Nanobody designs against an anti-sigma factor antagonist

The target is an anti-sigma factor antagonist from Oceanotoga.

Target sequence: MKCEYEQKLDNKVLLVKISGDFDVYFHKQIKDDLNTAIEREGSRYIILDFKNLNYIDSSGLGSLISLIKNTSSLSKKLCIISPKSNILKIFALTKLDQVLTIFKDYEEALKSYELN

Starting nanobody, numbered sequentially along the chain: QVQLVESGGGSVQAGGSLRLSCAASGTTSSIYAMGWFRQAPGKEREGVAALRTNGLMSYYADSVKGRFTVSLDNAKNTVYLQMNSLKPEDTALYYCAASTNSRSLLSRPEDYNYWGQGTQVTVSA

Folding the sequences together gives this model.
């Protein structure tokens, strides 16, 4: 389980690449670190890159929901890009796809937010 | 108290590689983040790459992403910066830093309370 972040587009975008398994063993620490970045960085757009995320369990889903709520409470926008098909299936089965903003890739997210 | 000792700086031609090392000693159990910052003449100190000591979170400046890799050997309390495909624009004094603040931002020098002496990296065209 690894998380990398960088600021893009003159600090307008916080791009967070999450890889490995987002589960009961790692979800709290990743959530706490991401919340710190979301709260203290000036970026108004948070993009979670799930391209290399292999698995998410109920604890990871709970942390993801918490991140979305915290981001919204700060009047910031959060989306997910490039989730693998197994992750999309989990989102559909739990109906999280109805509340998540999901894009194919980084370019599509930028177009949707009119940041290109 | 934490002490940071850097090594590995030097001169290299563009396209070359260098590896910086920074050994931490003292009360290292209180360190939550370690990383590398750089300052070129006439410019502000900027974050290069940093990580949480729990191994789960890292940061890279956009200008170095894909070329530089930060890593930590927890057993040795040593952070490394592998710098590949070096460019003249990477010429700067590179500082190792550590933070004892669990709420620190990895990217912000203001959140780091221990600093090394700096090691010069010079990249010629």
């Amino acid at each position: 389980m690894k998380c990398e972040y960088e600021q893009k587009l003159d600090n307008k975008v916080l791009l967070v690449k999450i890889s490995g398994d987002f589960d009961v063993y790692f979800h709290k620490q990743i959530k706490d670190d991401l919340n710190t970045a979301i709260e203290r960085e000036g970026s108004r757009y948070i993009i979670l890159d799930f391209k290399n995320l292999n698995y998410i369990d109920s604890s990871g889903l709970g942390s993801l929901i918490s991140l979305i709520k915290n981001t919204s409470s700060l009047s910031k926008k959060l989306c997910i890009i490039s989730p693998k098909s197994n992750i999309l299936k989990i989102f559909a089965l739990t109906k999280l796809d109805q509340v998540l903003t999901i894009f194919k890739d980084y370019e599509e997210a930028l177009k949707s937010y009119e940041l290109n | 108290q934490v002490q940071l000792v850097e090594s590995g700086g030097g001169s290299v031609q563009a396209g070359g590689s260098l590896r910086l090392s920074c050994a931490a000693s003292g009360t290292t159990s209180s360190i939550y983040a370690m990383g590398w910052f750089r300052q070129a003449p006439g410019k502000e100190r900027e974050g290069v790459a940093a990580l949480r000591t729990n191994g789960l979170m890292s940061y890279y400046a956009d200008s170095v992403k894909g070329r530089f890799t930060v890593s930590l050997d927890n057993a040795k309390n040593t952070v490394y910066l592998q710098m590949n495909s070096l460019k003249p624009e990477d010429t700067a004094l590179y500082y190792c830093a550590a933070s004892t603040n669990s709420r620190s931002l990895l990217s912000r020098p203001e959140d780091y309370n221990y600093w090394g002496q700096g090691t010069q990296v010079t990249v010629s065209a």

None of these binders has been made or tested, so every structure and binding effect here is a computed prediction.

Q: What does Leu105Asn, in the binder's CDR3, do to the starting design?

A: It brings a large predicted loss. Leu105 rests against the target's Thr36, Ala37, Arg40 and Glu41, at the end of a helix, whereas the asparagine candidate cannot be placed reliably. A short, polar amide is probably a poor substitute for leucine's nonpolar surface. The starting design remains the template, the best so far and the base for the next swap.

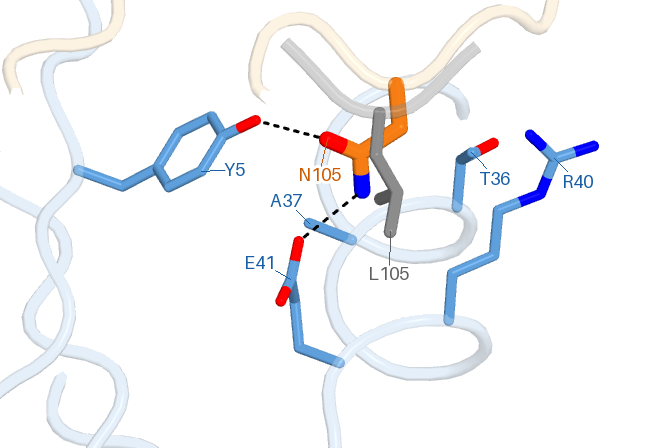
Leu105Asn, with the old side chain in gray, the new one in orange and the target's Tyr5, Thr36, Ala37, Arg40 and Glu41 in blue. The close-ups each come from a single predicted structure, whose polar contacts are dashed; the description keeps to bonds found in a majority of the models.

Q: How does Ser107Val, also in CDR3, fare?

A: This candidate is expected to be a weaker binder. Ser107 hydrogen-bonds to the target's Glu41, while valine has no hydroxyl and only grazes Tyr5, Gln7 and Glu41. The binder's Tyr60 also loses its backbone bond to the target's Tyr5. Leaving the glutamate without this polar partner may explain the loss.

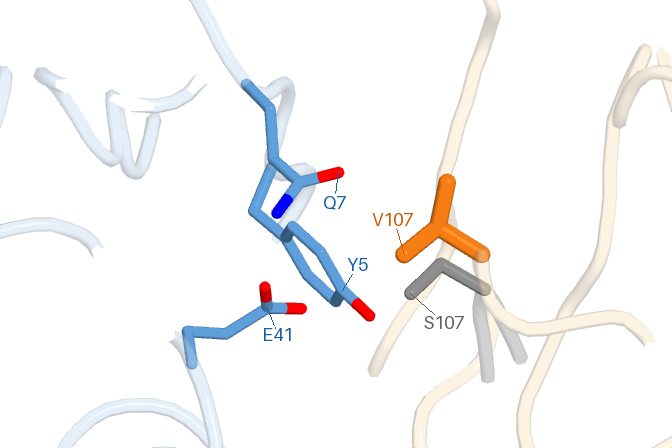
Ser107Val beside the target's Tyr5, Gln7 and Glu41.

Q: What happens with Gly55Thr in CDR2?

A: Predicted binding is sharply reduced. Gly55 only brushes the target's Lys2, and the threonine candidate has no dependable bound model. So faint a contact cannot explain the result, but glycine allows backbone angles that other residues resist, and the loop may need them.

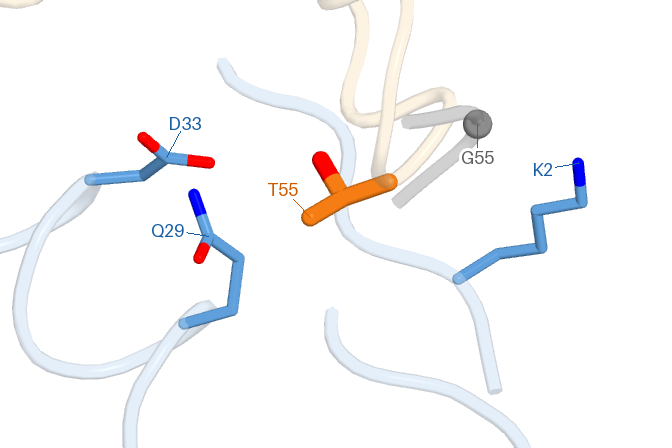
Gly55Thr laid onto the template's pose, with the target's Lys2, Gln29 and Asp33.

Q: What follows from Arg103Met in CDR3?

A: The swap gives a large predicted loss. Arg103 hydrogen-bonds to the target's Thr36, forms a salt bridge with Glu39 and makes a backbone hydrogen bond with Arg40. With methionine, the binding arrangement becomes uncertain. A nonpolar side chain may be ill suited to this polar face of the helix.

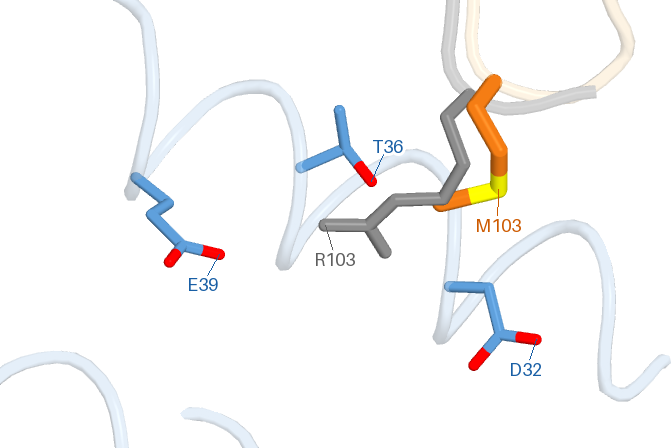
Arg103Met with the target's Asp32, Thr36 and Glu39.

Q: What about Gly55Tyr?

A: A much weaker binder is expected. Glycine's light touch on the target's Lys2 again gives way to a complex that cannot be modelled with confidence. Threonine and tyrosine differ greatly in size yet fare alike, which suggests that this spot needs glycine's flexibility or has little room for a side chain.

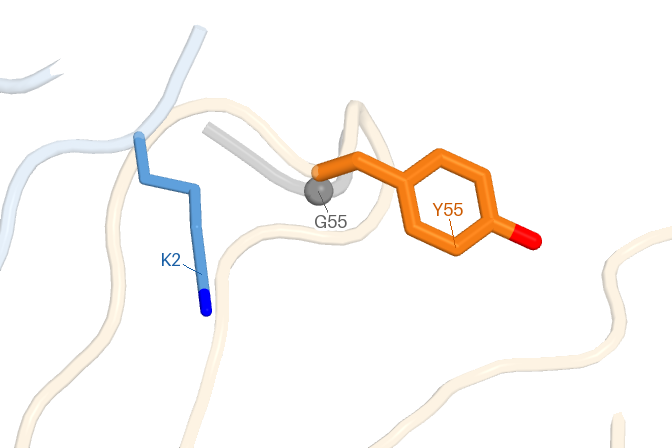
Gly55Tyr next to the target's Lys2.

Q: How does Arg103Gln compare with the template?

A: Predicted binding is essentially unchanged, so the template keeps arginine. Glutamine gives up arginine's bonds and only skims the target's Thr36 and Arg40. The binder's Leu106 loses its backbone bond to Tyr5, but its Arg108 gains a salt bridge with Glu41 and a hydrogen bond to the backbone of Arg40. Those additions may compensate. Taken with methionine, the result suggests that polarity matters more than charge at 103.

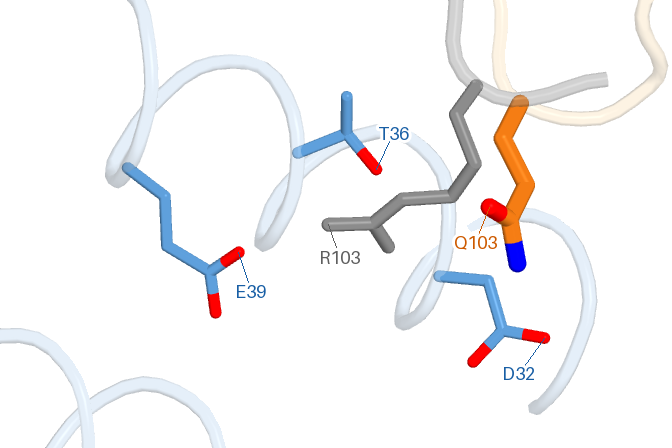
Arg103Gln with the target's Asp32, Thr36 and Glu39.

Q: What is the effect of Leu106Val in CDR3?

A: The result is a predicted loss. Leu106 lies against the target's Tyr5 and makes a backbone hydrogen bond with it, while the valine candidate settles into no trustworthy position. Valine is shorter and branches closer to the backbone, so it may fall short of the ring or distort the loop.

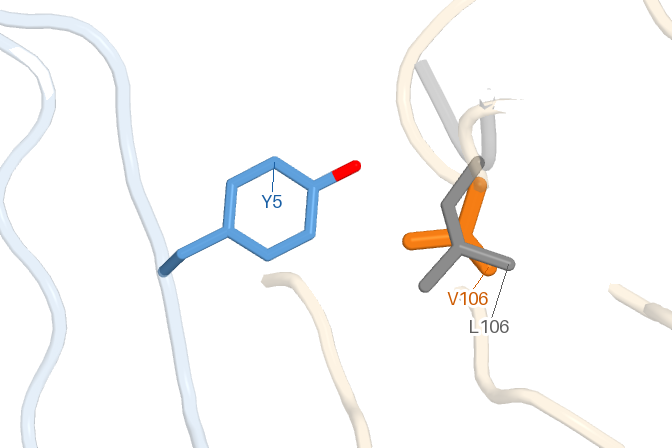
Leu106Val beside the target's Tyr5.

Q: Where does Ser99Asp, near the start of CDR3, lead?

A: It is expected to make a far weaker binder. Ser99 has no lasting contact with the target, and the aspartate candidate yields no reliable complex, so contacts offer no explanation. The added charge might disturb the shape of CDR3 from within.

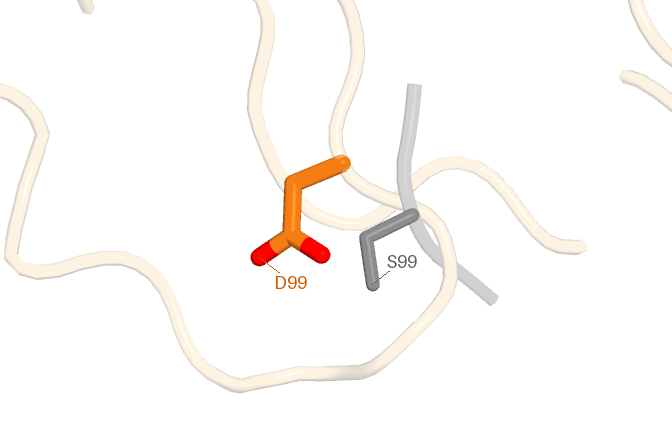
Ser99Asp, with no target residue close enough to be drawn.

Q: What does Ser107Arg do?

A: Predicted binding is improved, and this candidate becomes the template. Serine's hydrogen bond to the target's Glu41 becomes a salt bridge, and the longer side chain also lies along Gln7. Elsewhere, the binder's Asn54 gains a hydrogen bond to Asp33 and its Leu56 reaches Ile30, while its Tyr59 leaves Glu6 and its Tyr60 loses the backbone bond to Tyr5. Pairing the glutamate with an opposite charge is the likeliest source of the gain.

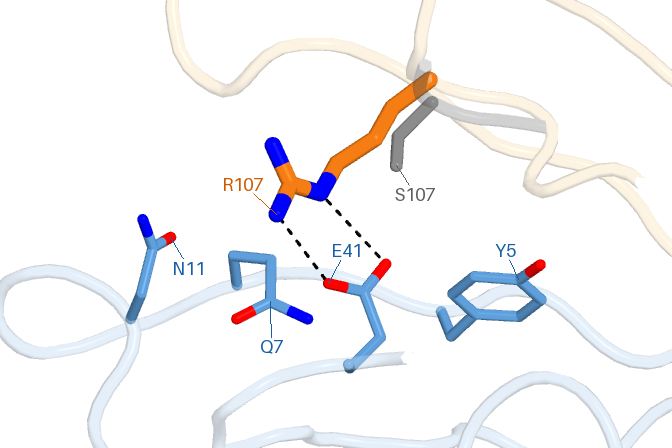
Ser107Arg among the target's Tyr5, Gln7, Asn11 and Glu41.

Q: With Arg107 in place, how does Ser58Phe in CDR2 fare?

A: It gives a predicted gain and joins Arg107 in the template. The backbone at 58 hydrogen-bonds to the backbone of the target's Cys3 and Tyr5, as neighboring strands do in a sheet. Phenylalanine keeps that pairing and lays its ring against Lys2, although the binder's Gly55 loses a backbone bond to that lysine. The ring probably helps by covering the nonpolar stem of the lysine side chain.

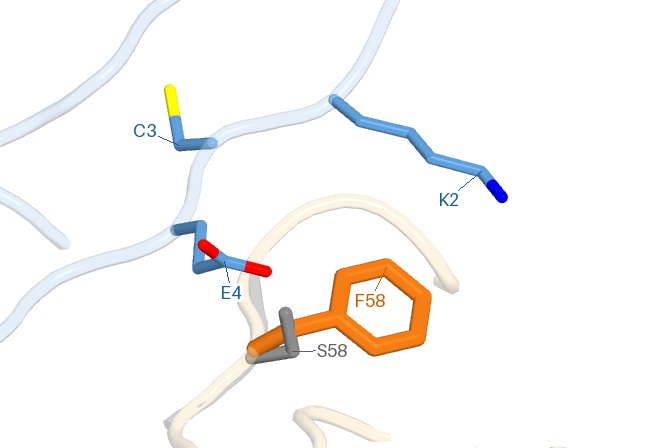
Ser58Phe alongside the target's Lys2, Cys3 and Glu4.

Q: What comes of Leu105Thr?

A: Predicted binding is reduced. In this template leucine touches the target's Arg40 and Glu41, but threonine reaches only Arg40. The binder's Asn54, Leu56 and Arg103 also lose contacts with Asp33, Ile30 and Thr36, respectively, though its Arg108 gains a bond to the backbone of Arg40. Like asparagine, threonine seems to offer too little nonpolar surface.

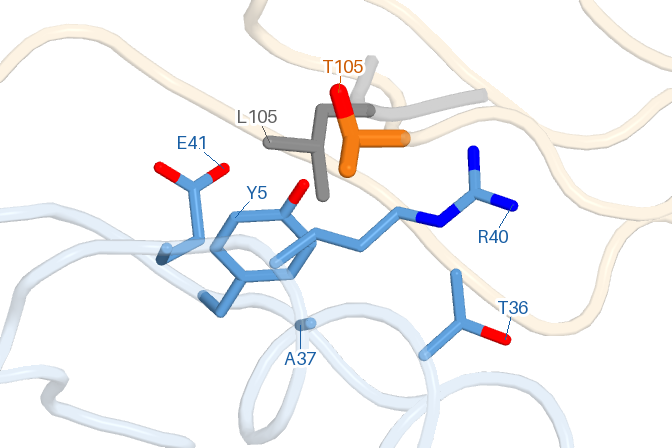
Leu105Thr with the target's Tyr5, Thr36, Ala37, Arg40 and Glu41.

Q: How does Met57Tyr in CDR2 turn out?

A: Predicted binding stays about level, and the template keeps methionine. Met57 sits between the target's strand and helix, touching Cys3, Tyr5, Asp33 and Leu34. Tyrosine drops Leu34, adds Met1 and Gln29, and hydrogen-bonds to the backbone of Gln29 and Ile30. The binder's Asp62 gains contact with Lys8, but its Arg52 and Asn54 lose contacts with Asp33, and its Leu56 leaves Gln29. The additions and losses appear to cancel.

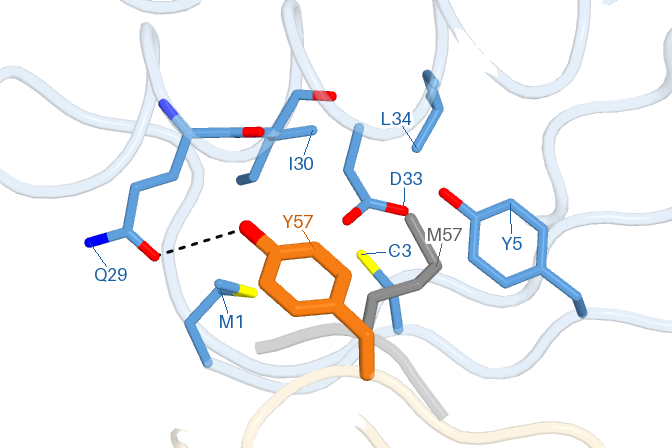
Met57Tyr among the target's Met1, Cys3, Tyr5, Gln29, Ile30, Asp33 and Leu34.

Q: What is the result of Leu105Tyr?

A: This candidate is expected to be a much weaker binder. Tyrosine keeps leucine's contacts with the target's Arg40 and Glu41, adds Tyr5 and Ala37, and hydrogen-bonds to Glu41. However, the binder's Arg103 loses its hydrogen bond to Thr36, its Leu56 leaves Ile30, and its Asn54 switches from Asp33 to Gln29. The bulky ring may push the binder out of position, so extra local contacts need not mean a better fit.

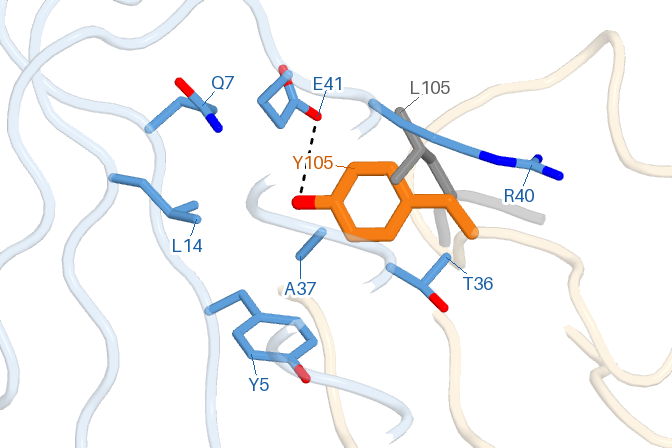
Leu105Tyr with the target's Tyr5, Gln7, Leu14, Thr36, Ala37, Arg40 and Glu41.

Q: What does Arg107Asp change?

A: It produces a predicted loss. Arginine's salt bridge with the target's Glu41, its contact with Gln7 and its backbone bond with Tyr5 all disappear, and aspartate puts a negative charge beside the glutamate. The binder's Phe58 and Tyr59 pick up Glu4 and Glu6, while its Arg103 loses contact with Thr36. Repulsion is a plausible cause, and all the variants at 107 fit a preference for a side chain that can bond to Glu41.

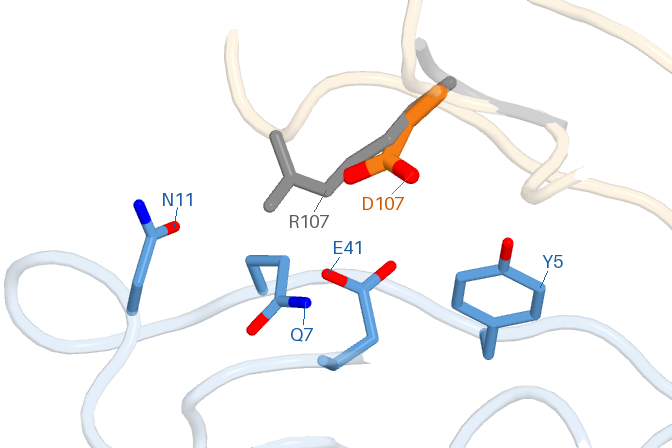
Arg107Asp near the target's Tyr5, Gln7, Asn11 and Glu41.

Q: How does Leu56Gln in CDR2 perform?

A: Predicted binding drops steeply. Leu56 nestles among the target's Met1, Phe26, Gln29 and Ile30. Glutamine keeps the backbone bond to Cys3, but its side chain meets only His27 and Ile30, and the binder's Arg103 loses its hydrogen bond to Thr36. This largely hydrophobic patch probably gives a polar amide little in return for shedding its water.

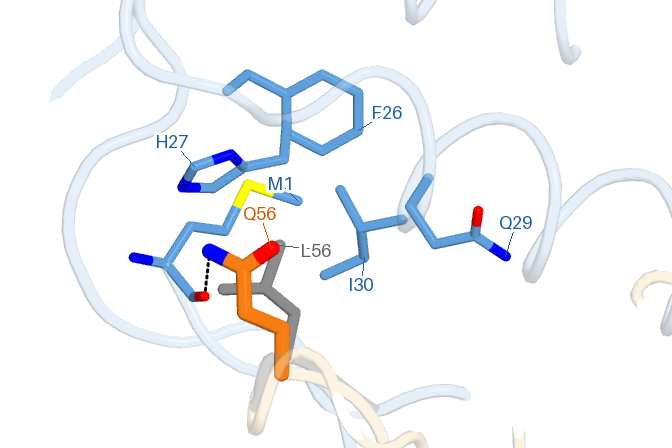
Leu56Gln with the target's Met1, Phe26, His27, Gln29 and Ile30.

Q: What happens with Arg52Leu in CDR2?

A: A weaker binder is expected. Arg52 both leans against the target's Asp33 and forms a salt bridge with it. Leucine still touches the aspartate but cannot pair with its charge. No other contact changes, which points to the salt bridge as the valuable part.

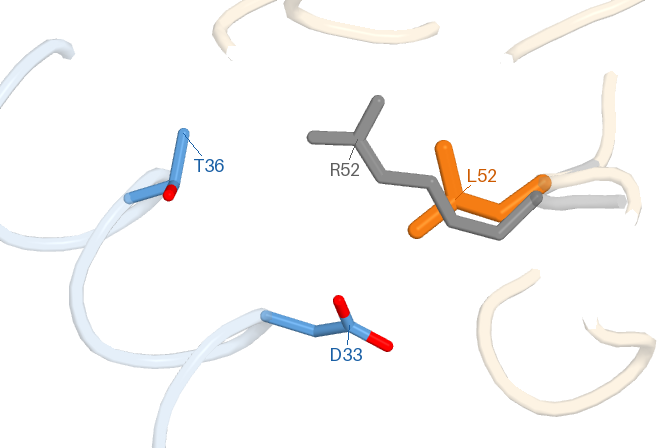
Arg52Leu beside the target's Asp33 and Thr36.

Q: What does Met57Phe do?

A: It brings a large predicted gain and becomes the template. Phenylalanine keeps methionine's contacts with the target's Cys3, Tyr5 and Asp33, and trades Leu34 for Gln29 and Ile30. The binder's Asn54 moves its hydrogen bond from Asp33 to Gln29, and its Asp62 gains contact with Lys8. Its Leu56 leaves Ile30, and its Arg52 sits less snugly on Asp33 but keeps the salt bridge. The ring probably fills the space between strand and helix better than methionine does. Tyrosine brings no such gain, perhaps because its hydroxyl is costly to bury or shifts the ring.

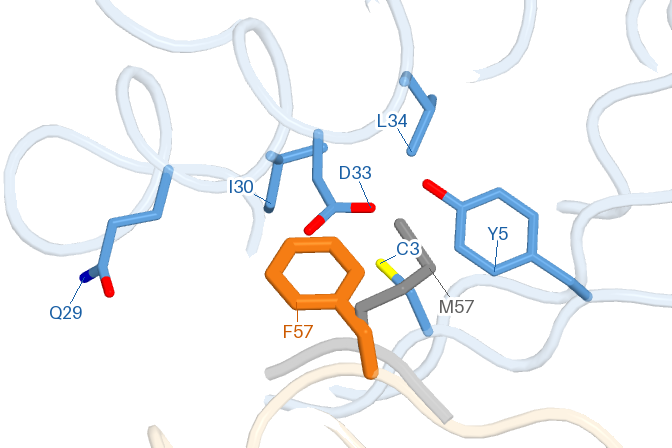
Met57Phe among the target's Cys3, Tyr5, Gln29, Ile30, Asp33 and Leu34.

Q: Which design is best overall?

A: The design carrying Ser107Arg, Ser58Phe and Met57Phe is expected to be a much stronger binder than the start, and its interface is modelled with confidence.

Final sequence: QVQLVESGGGSVQAGGSLRLSCAASGTTSSIYAMGWFRQAPGKEREGVAALRTNGLFFYYADSVKGRFTVSLDNAKNTVYLQMNSLKPEDTALYYCAASTNSRSLLRRPEDYNYWGQGTQVTVSA

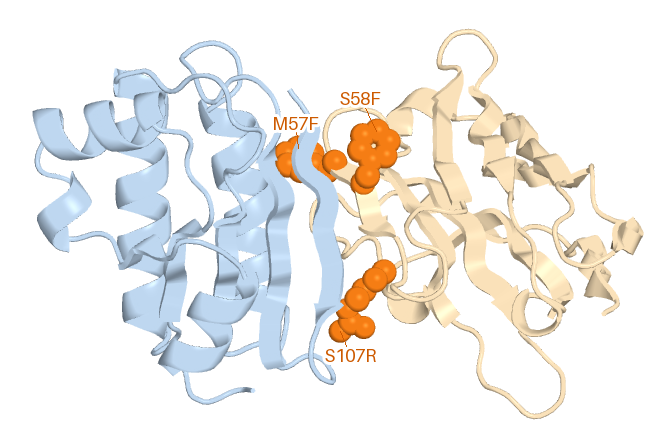
The whole final complex, with the target in pale blue, the binder in pale orange and the side chains that differ from the start as orange spheres.

Q: What does this target want from a binder?

A: The predictions favor a CDR2 that pairs backbone to backbone with the target's Cys3 and Tyr5 and carries hydrophobic side chains. That means leucine at 56 against Met1 and Phe26, phenylalanine at 57 between strand and helix, and phenylalanine at 58 over Lys2. In CDR3 they favor leucine at 105, by the end of the helix, and leucine over valine at 106.

Around these, they favor arginine at 52 for the target's Asp33, arginine at 107 for Glu41, and a polar residue at 103, either arginine or glutamine. The binder's Asp62, Lys65 and Asp111 also form modelled salt bridges, with Lys8, with Glu4 and Glu6, and with Arg40, respectively, although none of these positions is varied.

The predictions argue against glutamine at 56, smaller polar or bulky aromatic residues at 105, valine or a negative charge at 107, and nonpolar replacements at 52 or 103. They also favor leaving Gly55 and Ser99 alone, even though these make little or no contact with the target.